# Reading Side-Chain Changes at an Antibody Interface

The target is plasmid stabilization protein from Bacteroidota.

Target sequence: MKTKIKEFIGEIENAETIDEIHNVKKLKGYSTAYRWRTGDYRLGFYKDDNGIELARFVKRNDIYKVFP

Starting binder, an antibody with a heavy chain (HC) and a light chain (LC), each numbered sequentially: VH: QVQLLESGGKLVKPGGSLRLSCAASGFTYDPPYEIWIRQAPGKGLEWISYIIPPVNLRIYADSLMGRFTISRDNAKNSLYLQMNSLRTEDTAVYYCARTEEEESDSGTPTDVTAHWGQGTLVTVSS VL: DIVMTQSPLSLPVTPGEPASISCRSSQSVLDDDGNNYLEWYLQKPGQSPQLLIYLASNRFSGVPDRFSGSGSGTDFTLKISRVEAEDAGVYYCMQEFHVQWTFGGGTKVEIK

Here is the predicted structure of the unmutated complex.
Amino acid sequence: MKTKIKEFIGEIENAETIDEIHNVKKLKGYSTAYRWRTGDYRLGFYKDDNGIELARFVKRNDIYKVFP
Amino acid sequence: QVQLLESGGKLVKPGGSLRLSCAASGFTYDPPYEIWIRQAPGKGLEWISYIIPPVNLRIYADSLMGRFTISRDNAKNSLYLQMNSLRTEDTAVYYCARTEEEESDSGTPTDVTAHWGQGTLVTVSS
Amino acid sequence: DIVMTQSPLSLPVTPGEPASISCRSSQSVLDDDGNNYLEWYLQKPGQSPQLLIYLASNRFSGVPDRFSGSGSGTDFTLKISRVEAEDAGVYYCMQEFHVQWTFGGGTKVEIK
């Protein structure tokens, strides 16, 4: 998980917008919820004017059972 | 050289709010993690939250999410903890901490929680 | 959350003798990079915690070599080869593998 968090931060820093990031998906029905995918990991986060709040980081495809 | 100093701890009634501050000095770089950790009287350490600049990636202990908000002010080199809806079980010494990059014996760069403030006491009591 | 369980809760030690503290995690803290994201801290009486060991086995700068960490996955040990009076305090393990950081409950080392 630590190495994947560093990867995620790097993706955010290199992009001008969230929509430019490969493997990011905005969750339908939610205004600020997103999912980032890398290998077997899924990272659920909220994005607003204050930055990024990490809500869940799970291995496998179970993120939608726990996030949002 | 490097110093972290918490402030703002005081006696607050249940349901109240309080903002803690952590002033940093002597650091020559922005750390990857800025952290709040607390310790209830006679109890162990409990992690509360961290923030990772500059993207301000924030995460909170699940049991405290929604009542506490971590933030920072780059211009003042300061870290904050806004605490709302305080409960008696929030009574603790609150520490701020920062990471420092170390290189492991195998050459892996790693952020380690090397710097701790002296703590500030928050008492939540009727 | 990953639960960190330390044993013993209290450890009286005669000066000059070795000490051993166990930390077990409810889930593996071994990441895909081959590192165990497990730290050890000492909190001396009346002081803030101080870092001793990171990545399970690496001594932080300035930590005496009588302190050593070992283990992998879910089982970790901190050893003090010859306990000194200044080593008294509460020892905590902490995992930073997961985004939710968790401490062990602590082990109080007392000098007899």

Every structure and every binding outcome described here is computed by a structure prediction model; none has been measured in an assay.

## 1. HC Tyr33, Pro54 and Arg58

Trial 1 makes three changes to the starting binder: HC Tyr33Ala, HC Pro54Ala and HC Arg58Ser. The binder bearing them is predicted to underperform the running best by a wide margin, so the starting binder stays in place. Before the change, HC Tyr33 hydrogen-bonds to target Lys2, and HC Arg58 reaches the backbone of target Asn50 while its own backbone pairs with target Ile52 and Leu54. HC Pro54 only grazes target Glu13. The variant's pose is too uncertain to show new contacts. Losing two large polar side chains at once probably hurts, though the blame can't be divided.

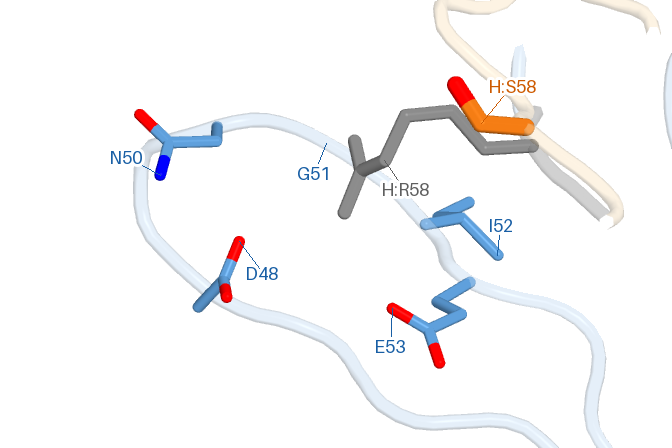
HC Arg58Ser near target Asn50, Gly51 and Ile52, with the old side chain in gray, the new one in orange and target residues in blue; the variant is laid onto the earlier pose. Each close-up shows one of several predicted models, with close polar atoms joined by dashes; the text goes by what most predictions agree on, which may be fewer bonds.

## 2. HC Leu57 and Ile59, LC Tyr37

Trial 2 makes the changes HC Leu57Gly, HC Ile59Val and LC Tyr37Glu. This variant is predicted to be no different from the running best in binding, and it is not carried forward. HC Leu57 sits against target Phe8, Ile9 and Ile52; glycine keeps only slight contact with the two isoleucines. HC Val59 still rests on target Leu54, as isoleucine did. LC Glu37 trades contact with the Lys2 side chain for hydrogen bonds to the backbone of target Met1 and Lys2. The gains and losses may offset each other.

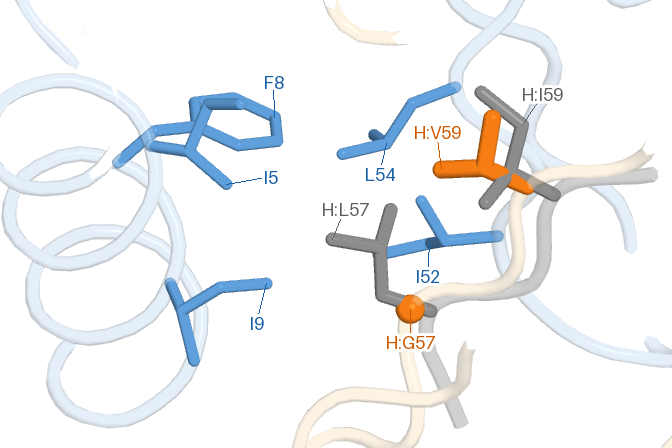
HC Leu57Gly and HC Ile59Val beside target Phe8, Ile9, Ile52 and Leu54.

## 3. HC Ile52 and LC Asp31

Trial 3 makes the changes HC Ile52Glu and LC Asp31Leu. Predicted affinity shows a large decline from the running best, which remains the starting binder. HC Ile52 lies against target Ile9, a nonpolar pairing. LC Asp31 hydrogen-bonds to the backbone of target Met1, Lys2 and Thr3. No reliable contacts can be read for the replacements. The likely trouble is a swap of characters: a charge arrives where the target is greasy, and a greasy side chain arrives where hydrogen bonds were made.

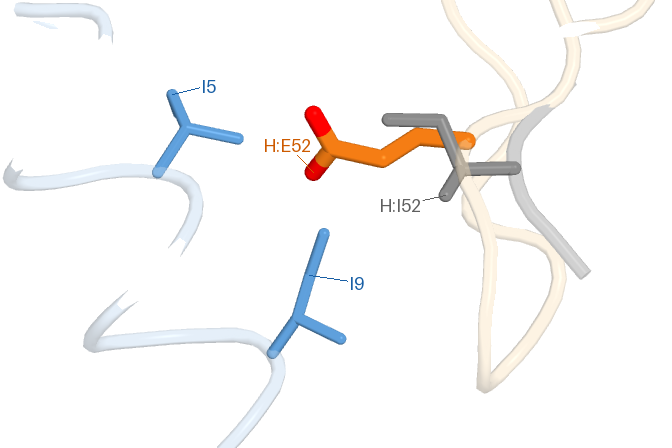
HC Ile52Glu beside target Ile5 and Ile9, with the variant laid onto the earlier pose.

## 4. HC Arg58, Ile59 and Asp111, LC Tyr37

Trial 4 makes the changes HC Arg58Ser, HC Ile59Leu, HC Asp111Phe and LC Tyr37Phe. The binder bearing them is predicted to fall far short of the running best and is set aside. HC Arg58 again gives up its side-chain bond to the backbone of target Asn50. HC Ile59 had rested on target Leu54, LC Tyr37 on target Lys2, and HC Asp111 had only brushed target Lys6. The model doesn't settle on a dependable pose. Serine's short side chain probably can't replace arginine's reach, but three other changes share the result.

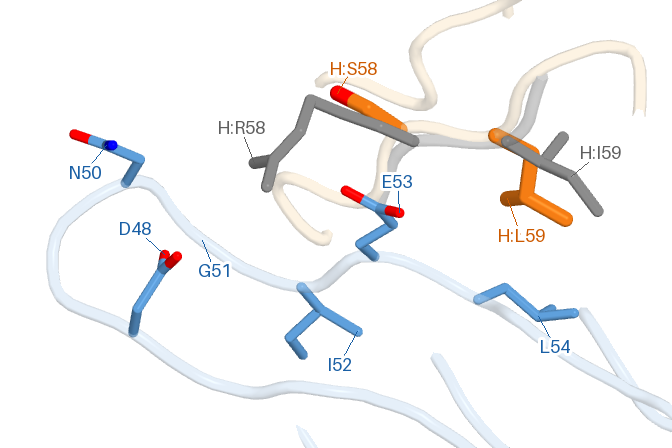
HC Arg58Ser and HC Ile59Leu near target Asn50, Ile52 and Leu54, with the variant laid onto the earlier pose.

## 5. HC Tyr33, LC Asp31 and Val99

Trial 5 makes the changes HC Tyr33Asn, LC Asp31Arg and LC Val99Ala. This variant is predicted to be a much weaker binder than the running best, so the starting binder is kept. LC Val99 fills a nonpolar spot formed by target Ile5, Leu54 and Phe57, and alanine offers less surface there. LC Asp31 holds the backbone of target residues 1 to 3. Arginine reverses its charge close to target Lys2, a plausible source of repulsion. The variant's own contacts are too uncertain to confirm this or to separate the three changes.

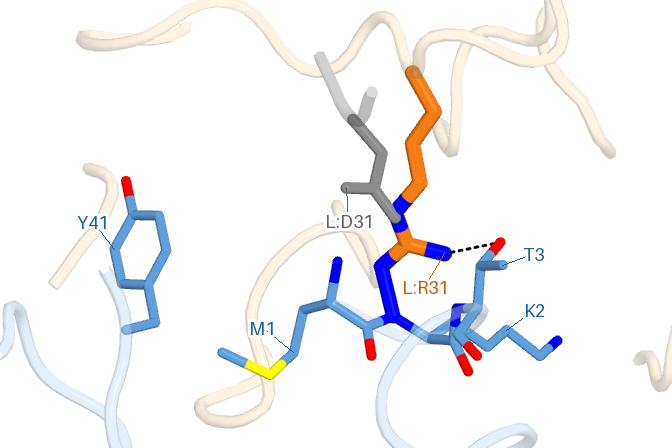
LC Asp31Arg near target Met1, Lys2 and Thr3.

## 6. HC Tyr33 and Ile59, LC Asp31 and Tyr37

Trial 6 makes the changes HC Tyr33Glu, HC Ile59Thr, LC Asp31Pro and LC Tyr37Phe. Predicted affinity again drops a long way from the running best, and nothing is carried forward. HC Tyr33 and LC Tyr37 both contact target Lys2, while HC Ile59 covers target Leu54. LC Asp31 is the residue bonded to the target's first three backbone positions, and proline's side chain can't form hydrogen bonds. That loss probably contributes, but with four changes and no trustworthy pose, its share is unknown.

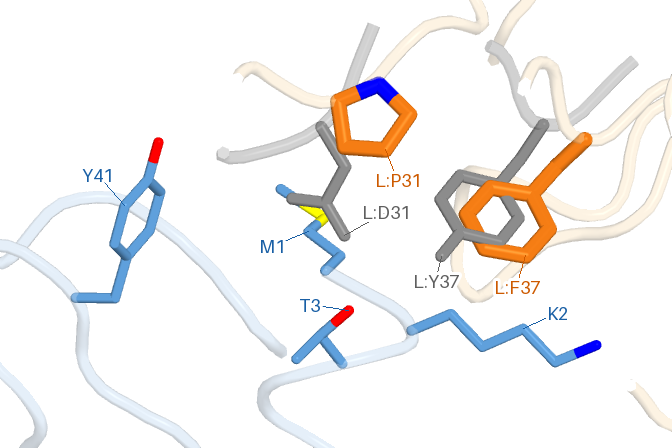
LC Asp31Pro and LC Tyr37Phe near target Met1, Lys2 and Thr3.

## 7. LC Asp32 and Asp33

Trial 7 makes the changes LC Asp32Ser and LC Asp33Asn. The binder bearing them is predicted to underperform the running best, plainly though not drastically, so the starting binder continues. LC Asp32 makes only slight contact with target Lys4, whereas LC Asp33 sits against target Thr3. Both changes remove negative charge from a loop facing a lysine-bearing stretch of the target, which may weaken the attraction. The pose is unclear, and the pair isn't separated here.

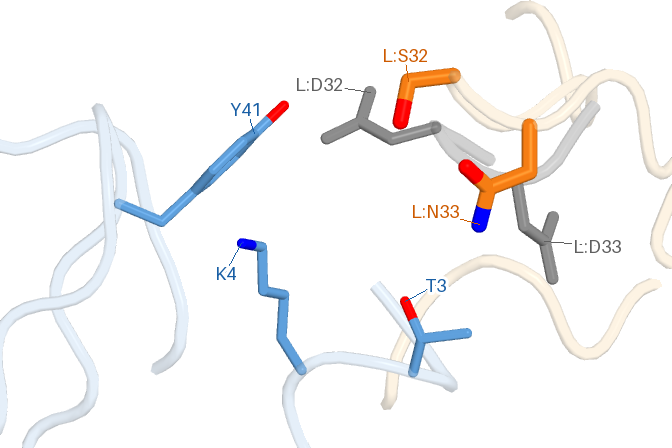
LC Asp32Ser and LC Asp33Asn near target Thr3 and Lys4.

## 8. HC Asn56, LC Glu96 and Trp101

Trial 8 makes the changes HC Asn56Asp, LC Glu96Leu and LC Trp101Asn. This variant is predicted to bind no differently from the running best, and the starting binder is retained. LC Glu96 forms a salt bridge with target Lys2; leucine can't, yet its backbone hydrogen-bonds to the same lysine. HC Asp56 keeps a faint contact with target Ile52, and LC Asn101 loses the slight touch that tryptophan had on target Lys2. The new backbone bond may partly make up for the missing salt bridge.

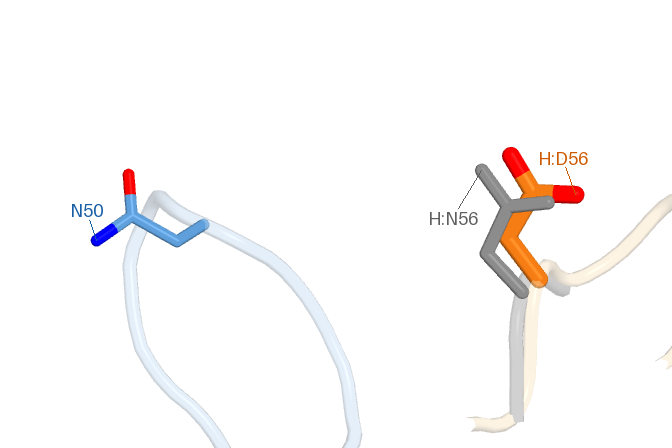
HC Asn56Asp beside target Asn50.

## 9. HC Tyr33 and Pro54, LC Asp32 and Val99

Trial 9 makes the changes HC Tyr33Lys, HC Pro54Leu, LC Asp32Gly and LC Val99Thr. Predicted affinity declines sharply from the running best, which does not change. HC Tyr33 had bonded to target Lys2, and LC Val99 had filled the space by target Ile5, Leu54 and Phe57. HC Pro54 and LC Asp32 had contributed little contact. Threonine is close to valine in size but more polar, which probably suits this nonpolar spot less well. No confident contacts are available to test that, and the four changes are inseparable.

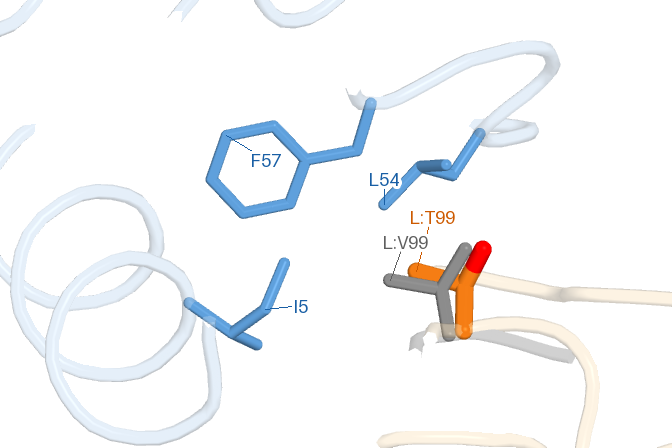
LC Val99Thr beside target Ile5, Leu54 and Phe57, with the variant laid onto the earlier pose.

## 10. HC Val55, LC Glu96 and His98

Trial 10 makes the changes HC Val55Ile, LC Glu96Thr and LC His98Gly. The binder bearing them is predicted to perform like the running best, so it is not adopted. HC Val55 touches target Ile12; the larger isoleucine also reaches target Ile9 and Glu13. LC Thr96 swaps the salt bridge with target Lys2 for a backbone hydrogen bond, and LC Gly98 nearly loses target Met1. LC Asp31 and Asp33 also lose contacts with target Thr3. The added nonpolar contact on the heavy chain may be balanced by these light-chain losses.

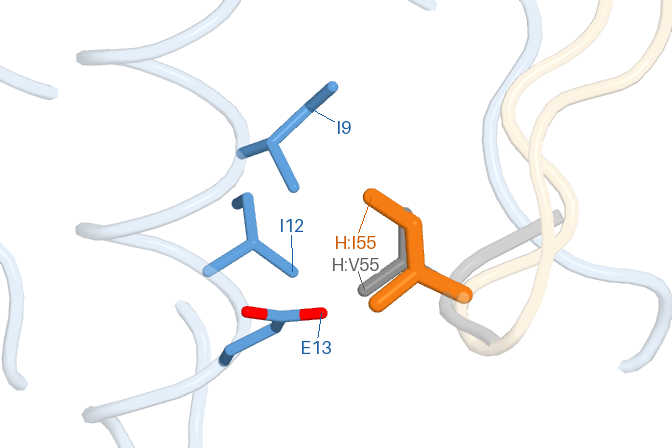
HC Val55Ile beside target Ile9, Ile12 and Glu13.

## 11. HC Arg58, LC Tyr37 and Val99

Trial 11 makes the changes HC Arg58Lys, LC Tyr37Leu and LC Val99Tyr. This variant is predicted to be a far weaker binder than the running best, and the starting binder stands. Lysine preserves the positive charge of HC Arg58, which had bonded to the backbone of target Asn50. LC Tyr37 had covered target Lys2. Tyrosine is much bulkier than the valine it replaces beside target Ile5, Leu54 and Phe57, and may not fit. The pose is not dependable, so this remains a guess among three changes.

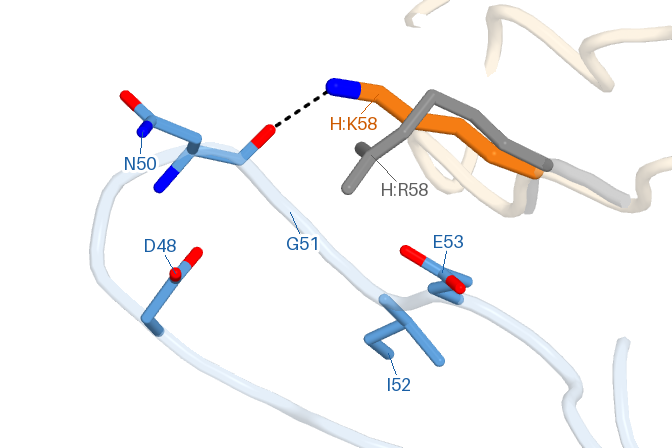
HC Arg58Lys near target Asn50, Gly51 and Ile52.

## 12. HC Pro32, Pro54 and Glu103

Trial 12 makes the changes HC Pro32Leu, HC Pro54Ser and HC Glu103Arg. Predicted affinity improves on the running best, and all three changes are carried forward. The visible gains are small: HC Leu32 now grazes target Ile9, and HC Ser54 lightly touches target Ile9 and Glu13. HC Arg103, like the glutamate before it, has no lasting contact with the target. HC Leu57 even gives up its hold on target Ile9. The contacts don't explain the improvement.

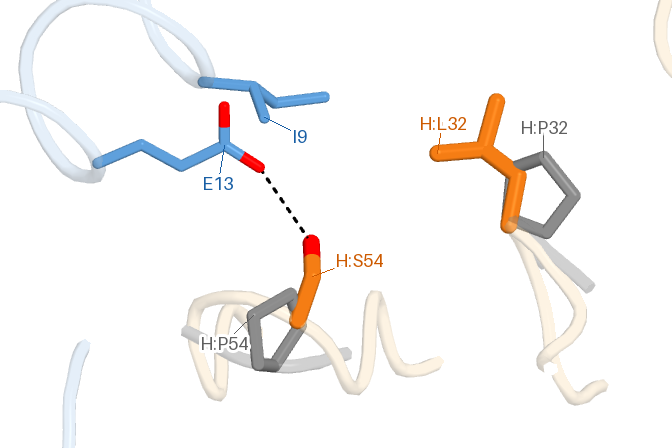
HC Pro32Leu and HC Pro54Ser near target Ile9 and Glu13.

## 13. HC Asn56 and Arg58, LC Asp33 and Phe97

Trial 13 makes the changes HC Asn56Trp, HC Arg58Ile, LC Asp33His and LC Phe97Tyr to the Trial 12 binder. The binder bearing them is predicted to underperform the running best heavily, so the Trial 12 binder stays. There, HC Asn56 bonds to the backbone of target Asn50, HC Arg58 pairs through its backbone with target Ile52 and Leu54, LC Asp33 rests on target Thr3, and LC Phe97 covers target Met1. Tryptophan is far larger than asparagine and may crowd this edge. With no reliable pose, the cause can't be assigned.

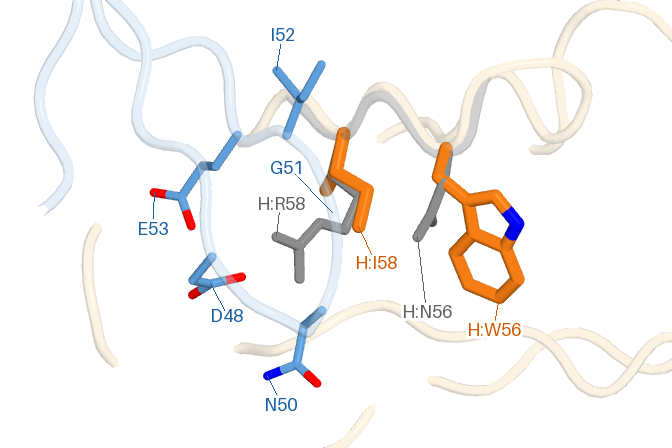
HC Asn56Trp and HC Arg58Ile near target Asn50, Gly51 and Ile52, with the variant laid onto the earlier pose.

## 14. LC Glu96 and Gln100

Trial 14 makes the changes LC Glu96Ser and LC Gln100His. This variant is predicted to be a stronger binder than the running best, and both changes join the Trial 12 set. LC Glu96 gives up its salt bridge with target Lys2, and the backbone of LC Ser96 hydrogen-bonds to that lysine instead. LC His100 gains a light touch on target Ala55 and Arg56. Meanwhile, HC Tyr33 loses its bond to target Lys2. On contacts alone, the improvement isn't accounted for.

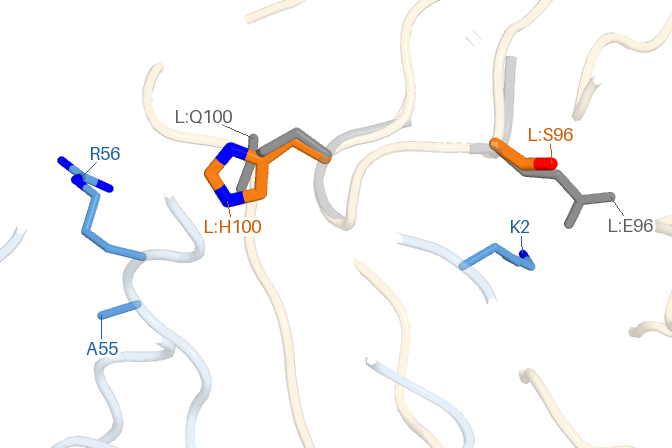
LC Glu96Ser and LC Gln100His near target Lys2, Ala55 and Arg56.

## 15. HC Val55 and Leu57, LC Asp32 and His98

Trial 15 makes the changes HC Val55Ile, HC Leu57Ala, LC Asp32Ser and LC His98Phe. Predicted affinity improves on the running best once more, and all four changes are kept. HC Ile55 adds target Phe8 to its contacts with Ile9, Ile12 and Glu13, while the smaller HC Ala57 keeps only target Ile52. LC Ser32 now hydrogen-bonds to target Thr3, LC Phe98 still covers target Met1, and HC Ser54 gains a bond to target Glu13. Greater nonpolar contact from HC Ile55 may help, but no single change can take the credit.

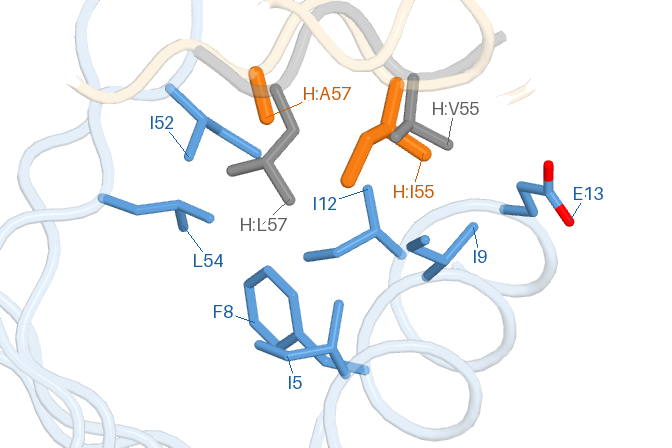
HC Val55Ile and HC Leu57Ala beside target Phe8, Ile9, Ile12 and Ile52.

## The best binder

The Trial 15 binder is the overall best, with predicted binding far stronger than that of the starting binder. It combines the changes from Trials 12, 14 and 15.

Final binder sequence: VH: QVQLLESGGKLVKPGGSLRLSCAASGFTYDPLYEIWIRQAPGKGLEWISYIIPSINARIYADSLMGRFTISRDNAKNSLYLQMNSLRTEDTAVYYCARTEEERSDSGTPTDVTAHWGQGTLVTVSS VL: DIVMTQSPLSLPVTPGEPASISCRSSQSVLDSDGNNYLEWYLQKPGQSPQLLIYLASNRFSGVPDRFSGSGSGTDFTLKISRVEAEDAGVYYCMQSFFVHWTFGGGTKVEIK

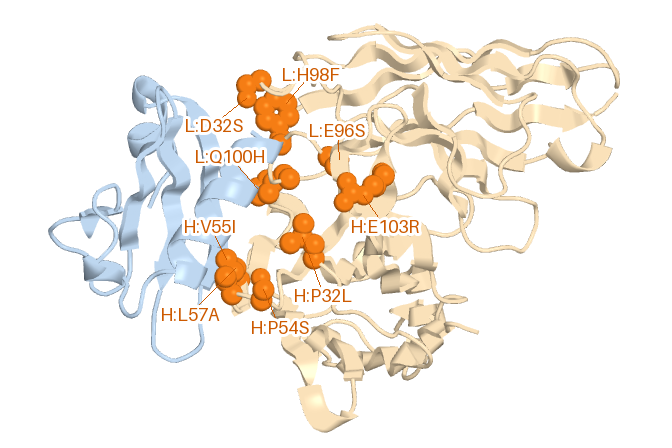
The whole final complex, with the target in pale blue, the binder in pale orange and the side chains that differ from the start as orange spheres.

## What this target wants from a binder

The predictions favor a nonpolar heavy-chain patch against target Phe8, Ile9, Ile12, Ile52 and Leu54. Isoleucine suits HC 52 and HC 55, and either isoleucine or valine seems workable at HC 59. HC 57 can be small. A charge at HC 52 is best avoided, though its one test included another change.

Keep HC Arg58: serine, lysine and isoleucine all appear only in variants predicted to be far worse, always with companions. HC Tyr33 has a similar history, yet its bond to target Lys2 vanishes in an improved binder, so that bond alone doesn't explain its value. At HC 56, asparagine or aspartate looks safer than tryptophan.

On the light chain, keep Asp31, which holds the backbone at the target's start, and Asp33 beside target Thr3. Serine at LC 32 appears in both a worse and a better variant, so its effect depends on context or companions. LC Val99 suits its nonpolar spot; alanine, threonine and tyrosine all came in much weaker predicted variants. An acid at LC 96 isn't required, since the backbone there can still bond to target Lys2. An aromatic residue at LC 97 and LC 98 suits target Met1.

Finally, acidic HC Asp62 and HC Asp111 form salt bridges with target Arg56 and Lys6 in the final model, which makes them sensible to preserve.